Researcher: The target is a PadR-like family transcriptional regulator from Acidithrix, possibly just one domain of it, and the binder is a 63-residue minibinder.

Target sequence: MKKTSSQLLDLAVLALLKRGDYHGYQIKKSLSELAGPLLQFSFGSLYPALARLEERSALESFVDSASTFVAATGSLTGDLAMSDEWVRATTWRSNTERTVRTRRVYKITEIGVKLFDELFEHAPLESEADFLAWLSLADESKFDIVLERFYERVANLERLRKIRSVASKPNATAGILRDQINRRLIGIVENEINFVKSLIATVESQISLNNEERIARETTSVSQP

Starting design: NSDEDKEQRDFRARQEFHILRRELRKFLQSGDTSPEGIIKLLIIVLKIILFFIKMMIEDLLNQ

Predicted starting complex, target first:
Amino acid sequence: MKKTSSQLLDLAVLALLKRGDYHGYQIKKSLSELAGPLLQFSFGSLYPALARLEERSALESFVDSASTFVAATGSLTGDLAMSDEWVRATTWRSNTERTVRTRRVYKITEIGVKLFDELFEHAPLESEADFLAWLSLADESKFDIVLERFYERVANLERLRKIRSVASKPNATAGILRDQINRRLIGIVENEINFVKSLIATVESQISLNNEERIARETTSVSQP
Amino acid sequence: NSDEDKEQRDFRARQEFHILRRELRKFLQSGDTSPEGIIKLLIIVLKIILFFIKMMIEDLLNQ
Repeated sequence: MKKTSSQLLDLAVLALLKRGDYHGYQIKKSLSELAGPLLQFSFGSLYPALARLEERSALESFVDSASTFVAATGSLTGDLAMSDEWVRATTWRSNTERTVRTRRVYKITEIGVKLFDELFEHAPLESEADFLAWLSLADESKFDIVLERFYERVANLERLRKIRSVASKPNATAGILRDQINRRLIGIVENEINFVKSLIATVESQISLNNEERIARETTSVSQP
Repeated sequence: NSDEDKEQRDFRARQEFHILRRELRKFLQSGDTSPEGIIKLLIIVLKIILFFIKMMIEDLLNQ
């Protein structure tokens, strides 16, 4: 489970940095805005992820010597990252490395873009939460990979439904509550299958519309003198 | 129910196609040229061939 969460956190950090450069103190807030409640992580996991990605040359960081200290005010009381940085900067005791990290601007590299593509295509998706977090990071340029992974997920869920159906066969010794629990577990998988099938239909329809629009533009362009 | 059966067969065909395509892509990206890797590739290619044969037979049976 930690390996899977680590890969999704790495993927999300790279997805964020593909959109622009970010200060260290902005990254947690911006990831929450990007993926919402689907990504739950701590600073304790975020900074090791940044270090790991920098060690792999997937991102670079530079010190922004002026912006954090010059612009800092007490008015950012609702920003936990800014508040945490301010408190530690003013205590002074052992915060030189942490202060430097939070003032750093992080930038994705060409290696990082390639790593994003690799993780997007291959990162394990064991739970629905993992699947939804991964999906939240997709765009239209990834529809071919998204569709492949949707079909793979339906196949995995269908196997799980079969396993749960065999395990839930009627048994004279099974209690009424156990039957209800088994029915609920199967229903959850069926709901997940139906959801992914609806996603497949949506993406396949969008691909068809994009192709029709491309063909229409090409026909209009050719017919104009 | 006949339309539902056809829709299910069409869905399963698209599902199998995408799974095979993904399996082949993963293998090609691995860069594995070992004898074991060659065997894996042959198995993937065989699966793809069998898929197209199955699709052709199903088309003939539905005509």

Where does the binder sit?

Modeller: Its first helix lies against a helical surface of the target. That site includes the acidic Glu121, Glu148, Glu152 and Glu204, along with a more hydrophobic stretch formed by Leu147, Tyr151, Val154 and Ile200. Plausible as they may be, all the structures and binding effects here are predictions, with no measurement behind them.

Researcher: Would p.Arg21Tyr in the binder help or hurt the interaction with the target?

Modeller: Hurt, by the prediction. Arg21 lies against the target's Glu148 and forms a salt bridge with it. Tyrosine keeps the packing but has no positive charge, and the lost pairing probably explains the drop. The starting design remains the best design so far.

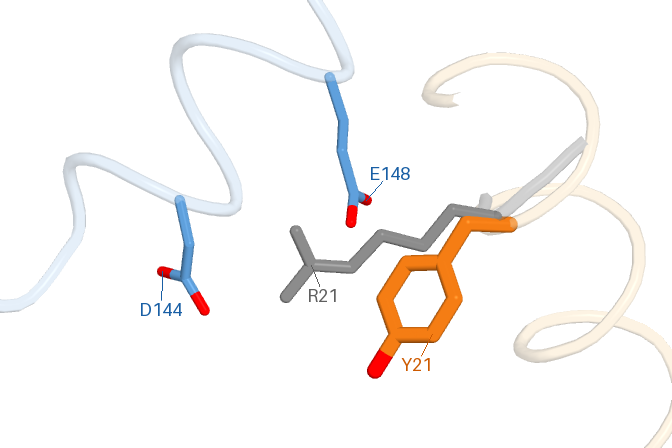
The p.Arg21Tyr mutation near the target's Asp144 and Glu148, with the old side chain gray, the new one orange and target residues blue. These views use one predicted model apiece and draw its polar contacts as dashes; the text follows the consensus of the predictions, so the two can differ.

Researcher: If p.Glu7Lys were made, would you call the result a stronger or weaker binder?

Modeller: Neither; predicted binding is comparable to before. Position 7 is in the binder's first helix, but neither glutamate nor lysine holds a lasting contact with the target. Even a charge reversal seems to matter little without a partner nearby. Glu7 stays.

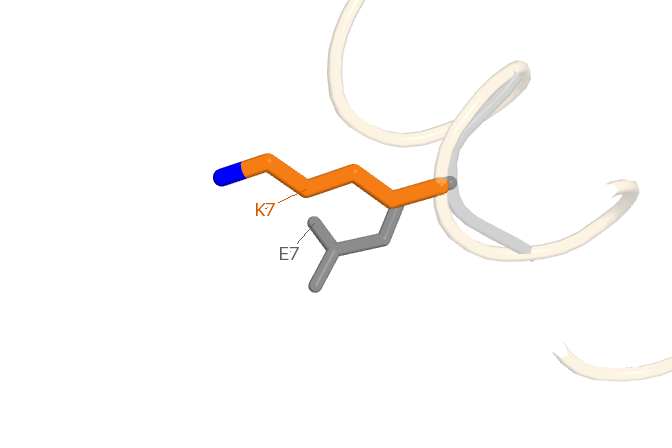
The p.Glu7Lys mutation, with no target residue close enough to be drawn.

Researcher: Suppose p.His18Glu were introduced. What would happen to binding?

Modeller: It would probably weaken a great deal. His18 rests against the target's Leu147, Glu148 and Tyr151. The glutamate design has no reliable predicted placement, so its contacts are unknown. A reasonable inference is that a carboxylate is unwelcome beside both a leucine and another acid. His18 is retained.

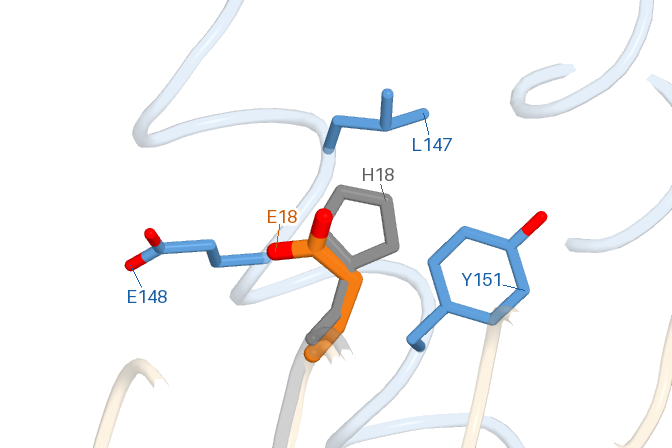
The p.His18Glu mutation laid onto the earlier design's pose, with the target's Leu147, Glu148 and Tyr151.

Researcher: Does p.Arg22Leu help or hurt?

Modeller: It is predicted to hurt. Arg22 hydrogen-bonds to the backbone of the target's Glu121, lies along Glu148, Arg149 and Glu152, and forms a salt bridge with Glu152. Leucine touches only Glu152, which the binder's Ile19 now also packs against. The mutation removes a positive charge from beside the target's Arg149, but that relief apparently cannot repay the lost contacts. It is dropped.

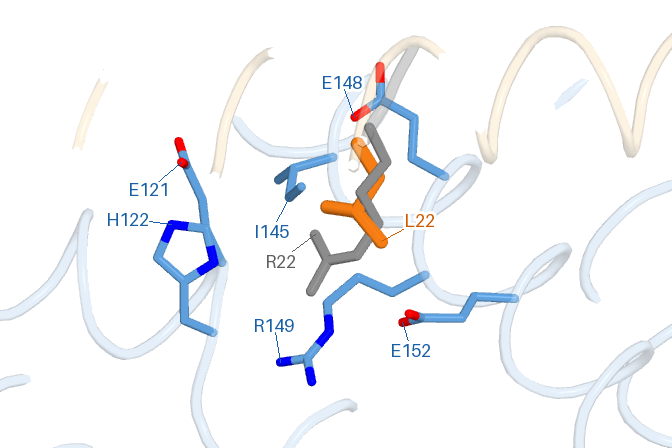
The p.Arg22Leu mutation with the target's Glu121, His122, Ile145, Glu148, Arg149 and Glu152.

Researcher: With p.Phe11Met, would you call the binder stronger or weaker?

Modeller: Much weaker, as predicted. Phe11 nestles among the target's Tyr151, Val154, Lys197 and Ile200. With methionine, the binder's position is too uncertain to describe new contacts. Both side chains are hydrophobic, so I suspect this patch needs the broad, rigid ring, which a flexible chain cannot imitate. Phe11 stays.

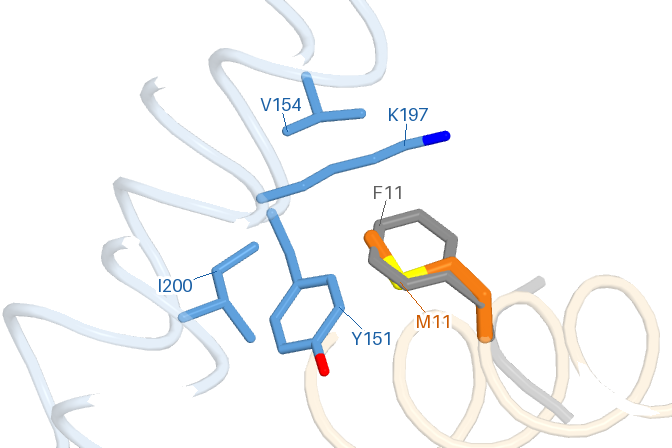
The p.Phe11Met mutation with the target's Tyr151, Val154, Lys197 and Ile200.

Researcher: Suppose the binder carried p.Ile19Met. What would happen?

Modeller: Probably little change at all in binding. Ile19 only grazes the target's Tyr151, Glu152 and Ala155. Methionine settles against Ala155, while the binder's Arg25 loses its packing and salt bridge with the target's Glu121. The gain and loss may offset each other, and the mutation is not carried forward.

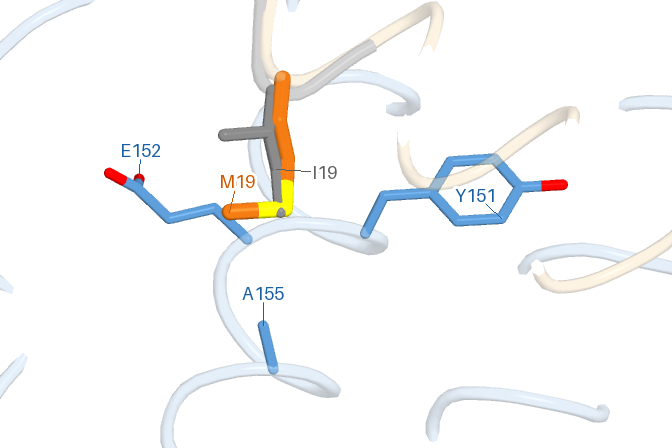
The p.Ile19Met mutation with the target's Tyr151, Glu152 and Ala155.

Researcher: Would p.Arg14Ser help or hurt?

Modeller: Hurt, in the modelling. Arg14 lies against the target's Tyr151, hydrogen-bonds to it and reaches Glu204 for a salt bridge. Serine still touches Tyr151 but makes neither polar interaction. Both length and charge seem useful here, so Arg14 is kept.

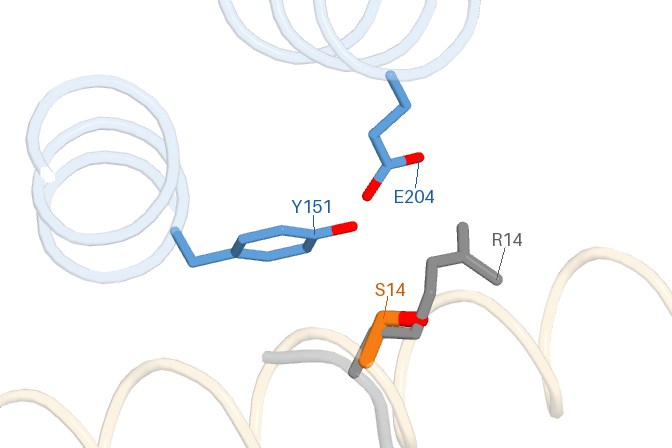
The p.Arg14Ser mutation with the target's Tyr151 and Glu204.

Researcher: If p.Arg22Ile were made, would the result be stronger or weaker?

Modeller: Weaker, the prediction says. Isoleucine sits against the target's Glu148 and Glu152, but arginine's salt bridge to Glu152, hydrogen bond to the Glu121 backbone and contact with Arg149 are gone. The binder's Arg25 also stops packing against Glu121. Taken with leucine, this suggests that hydrophobic contact cannot replace arginine's polar interactions here. The starting design is still the best design so far.

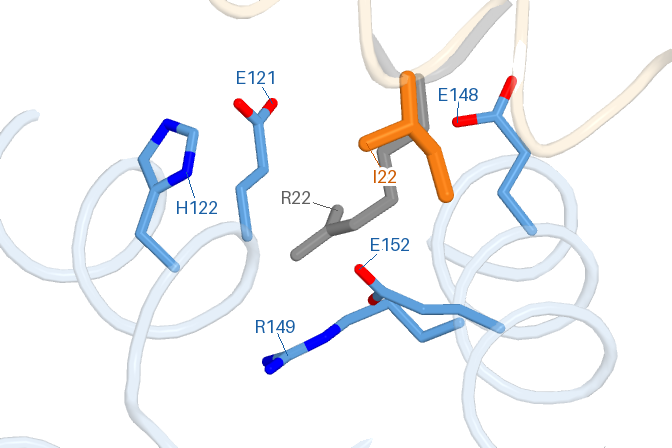
The p.Arg22Ile mutation with the target's Glu121, His122, Glu148, Arg149 and Glu152.

Researcher: Suppose p.His18Tyr were introduced. What would binding do?

Modeller: It would likely improve. Tyrosine meets the same target residues as histidine: Leu147, Glu148 and Tyr151. Nearby, the binder's Arg22 gains a salt bridge with Glu148, while Arg21 stops packing against that residue. The larger ring may cover the patch more fully, and a preference for a neutral aromatic would also fit the glutamate result. This becomes the best design so far, and Tyr18 is carried forward.

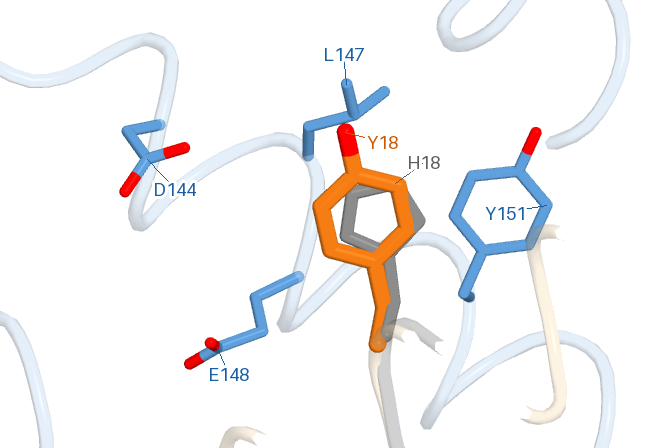
The p.His18Tyr mutation with the target's Asp144, Leu147, Glu148 and Tyr151.

Researcher: On that background, would p.Arg21Asn help or hurt?

Modeller: It is expected to hurt. In this design, Arg21 forms salt bridges with the target's Asp144 and Glu148. Asparagine offers only a hydrogen bond to Glu148, and the binder's Arg22 loses its own salt bridge to that glutamate. As with tyrosine at position 21, a neutral side chain seems a poor match for these acids. Arg21 stays.

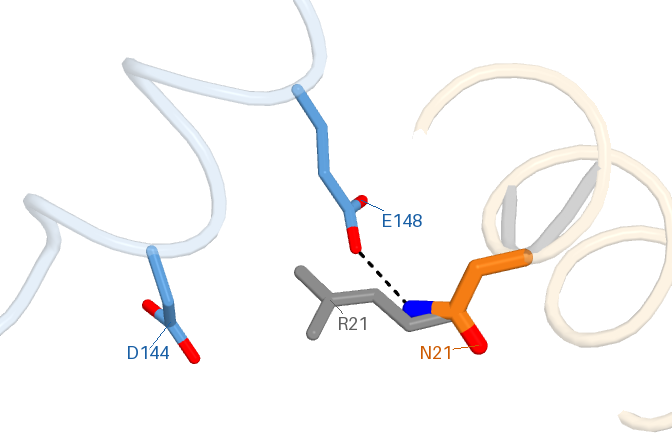
The p.Arg21Asn mutation with the target's Asp144 and Glu148.

Researcher: Would you call a binder with p.Asn1Ser stronger or weaker?

Modeller: Neither; its computed binding is about the same. This residue is in a loop at the very start of the binder, and it makes no persistent contact with the target as asparagine or serine. The mutation is left out.

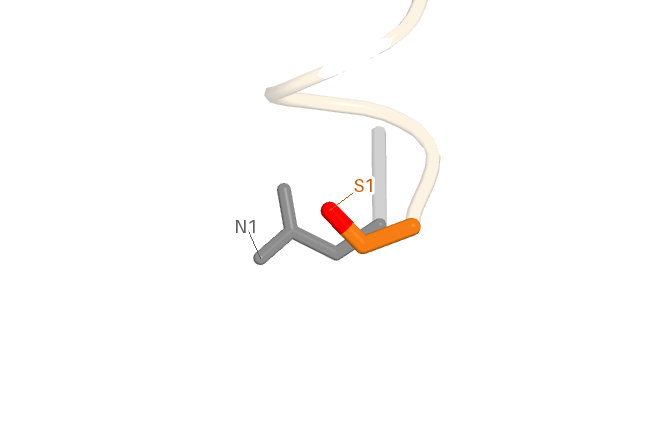
The p.Asn1Ser mutation, with no target residue near enough to be drawn.

Researcher: What would happen to binding if p.Ile19Arg were introduced?

Modeller: It would probably weaken. Isoleucine skims the target's Tyr151, Glu152 and Ala155, whereas arginine finds no stable partner. The binder's Arg21 gains a hydrogen bond to the backbone of the target's Asp144, and Arg25 loses its packing and salt bridge with Glu121. That same loss came with methionine at no clear cost, so the contacts do not fully explain this result. Ile19 is retained.

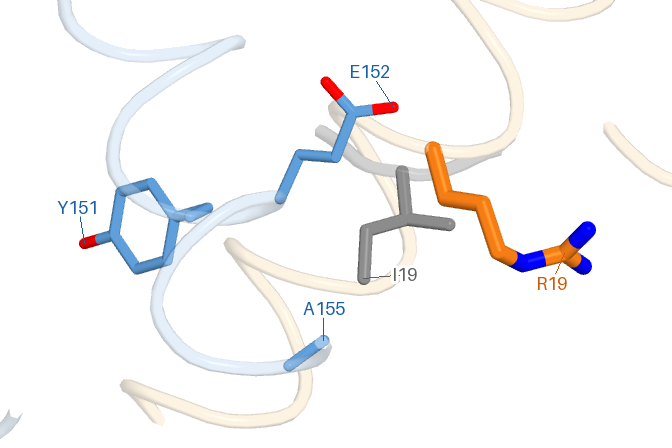
The p.Ile19Arg mutation with the target's Tyr151, Glu152 and Ala155.

Researcher: Would p.Gln29Tyr help or hurt the interaction?

Modeller: Help, by the prediction. Gln29 hydrogen-bonds to the target's Glu121 and His122. Tyrosine instead hydrogen-bonds to Glu118 and lies against Glu118 and His122. The binder's Arg25 shifts its packing from Glu121 to His122, and Arg21 gains contact with Glu148 and a hydrogen bond to the Asp144 backbone. The benefit plausibly comes from a ring that adds contact surface while still offering a polar tip. With Tyr18 and Tyr29, this is now the best design so far.

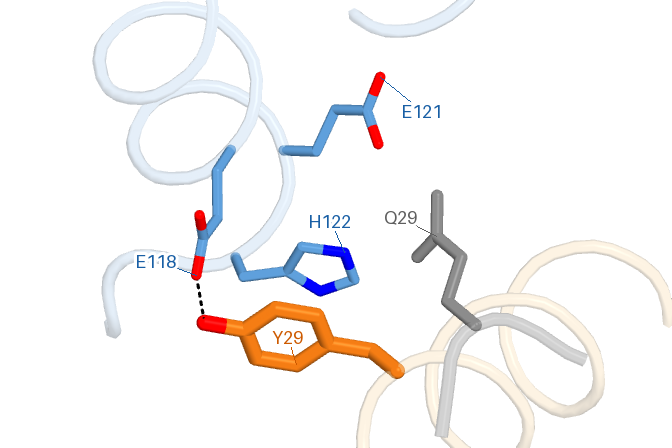
The p.Gln29Tyr mutation with the target's Glu118, Glu121 and His122.

Researcher: If p.Lys26His were added, would the binder be stronger or weaker?

Modeller: Weaker, as modelled. Lys26 forms a salt bridge with the target's Glu152. Histidine, shorter and mostly uncharged, loses it and only brushes His122. The binder's Arg21 and Arg25 also stop packing against the target's Glu148, though Arg25 regains its packing with Glu121. The missing charge pair is a likely cause, and Lys26 stays.

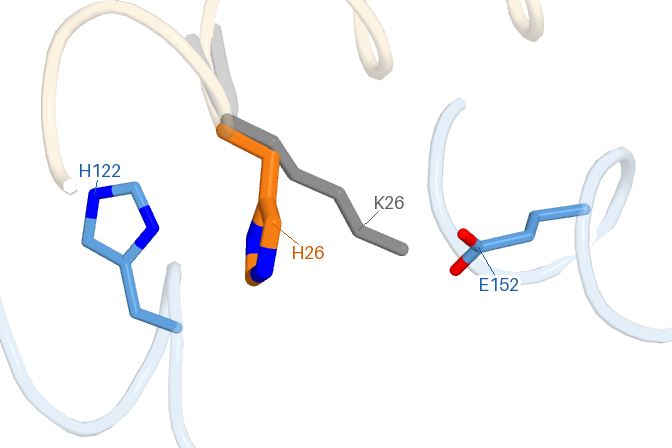
The p.Lys26His mutation with the target's His122 and Glu152.

Researcher: Suppose p.Arg12Lys were introduced. What would happen to binding?

Modeller: Probably very little. Arg12 forms a salt bridge with the target's Glu158 and sits near the positively charged Lys197. Lysine preserves the bridge and avoids that close approach, with no clear predicted benefit. Either basic side chain seems to serve, and Arg12 is kept.

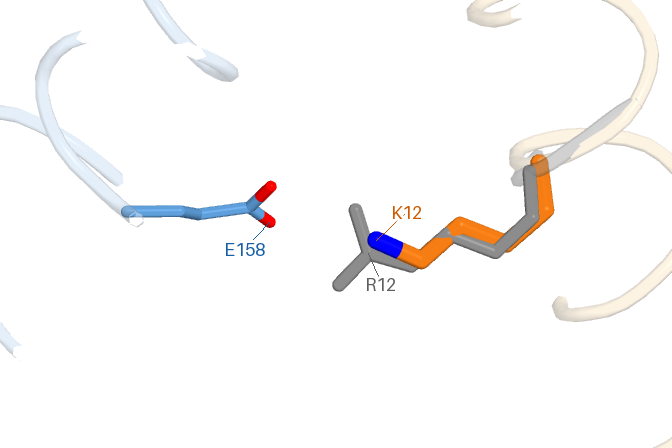
The p.Arg12Lys mutation with the target's Glu158.

Researcher: Which design is best overall?

Modeller: The one combining p.His18Tyr and p.Gln29Tyr. It is predicted to bind far better than the starting design, and its interface is modelled with confidence.

Final design: NSDEDKEQRDFRARQEFYILRRELRKFLYSGDTSPEGIIKLLIIVLKIILFFIKMMIEDLLNQ

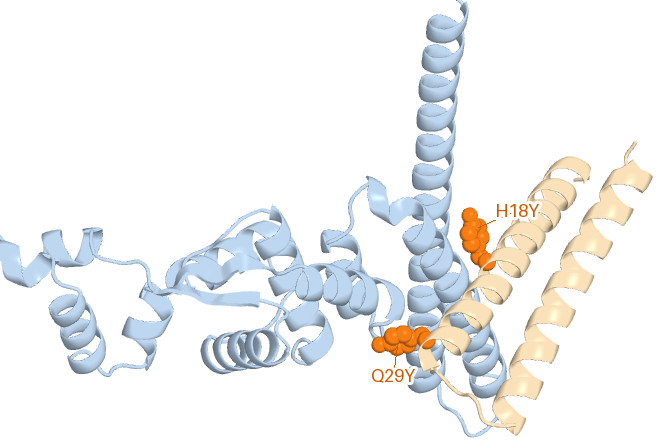
The whole final complex, with the target pale blue, the binder pale orange and the side chains that differ from the start as orange spheres.

Researcher: So what does this target want from a binder?

Modeller: The predictions favor a helix that combines aromatic rings with long, positively charged side chains. The rings are the binder's Phe11 against the target's Tyr151, Val154, Lys197 and Ile200; Tyr18 against Leu147, Glu148 and Tyr151; and Tyr29 against Glu118 and His122.

The favored charges each have an acidic partner on the target: Arg14 with Glu204, Arg21 with Asp144 and Glu148, Arg22 with Glu148 and Glu152, and Lys26 with Glu152. The binder's Arg25 also pairs with the target's Glu121 and Glu148, though no design tests its replacement. Binder position 12 accepts arginine or lysine, position 19 accepts isoleucine or methionine, and positions 1 and 7 seem indifferent to the mutations tried.

The predictions argue most strongly against glutamate at position 18 and methionine at position 11. They also disfavor neutral replacements at positions 14, 21, 22 and 26, and arginine at position 19, where the added charge finds no partner.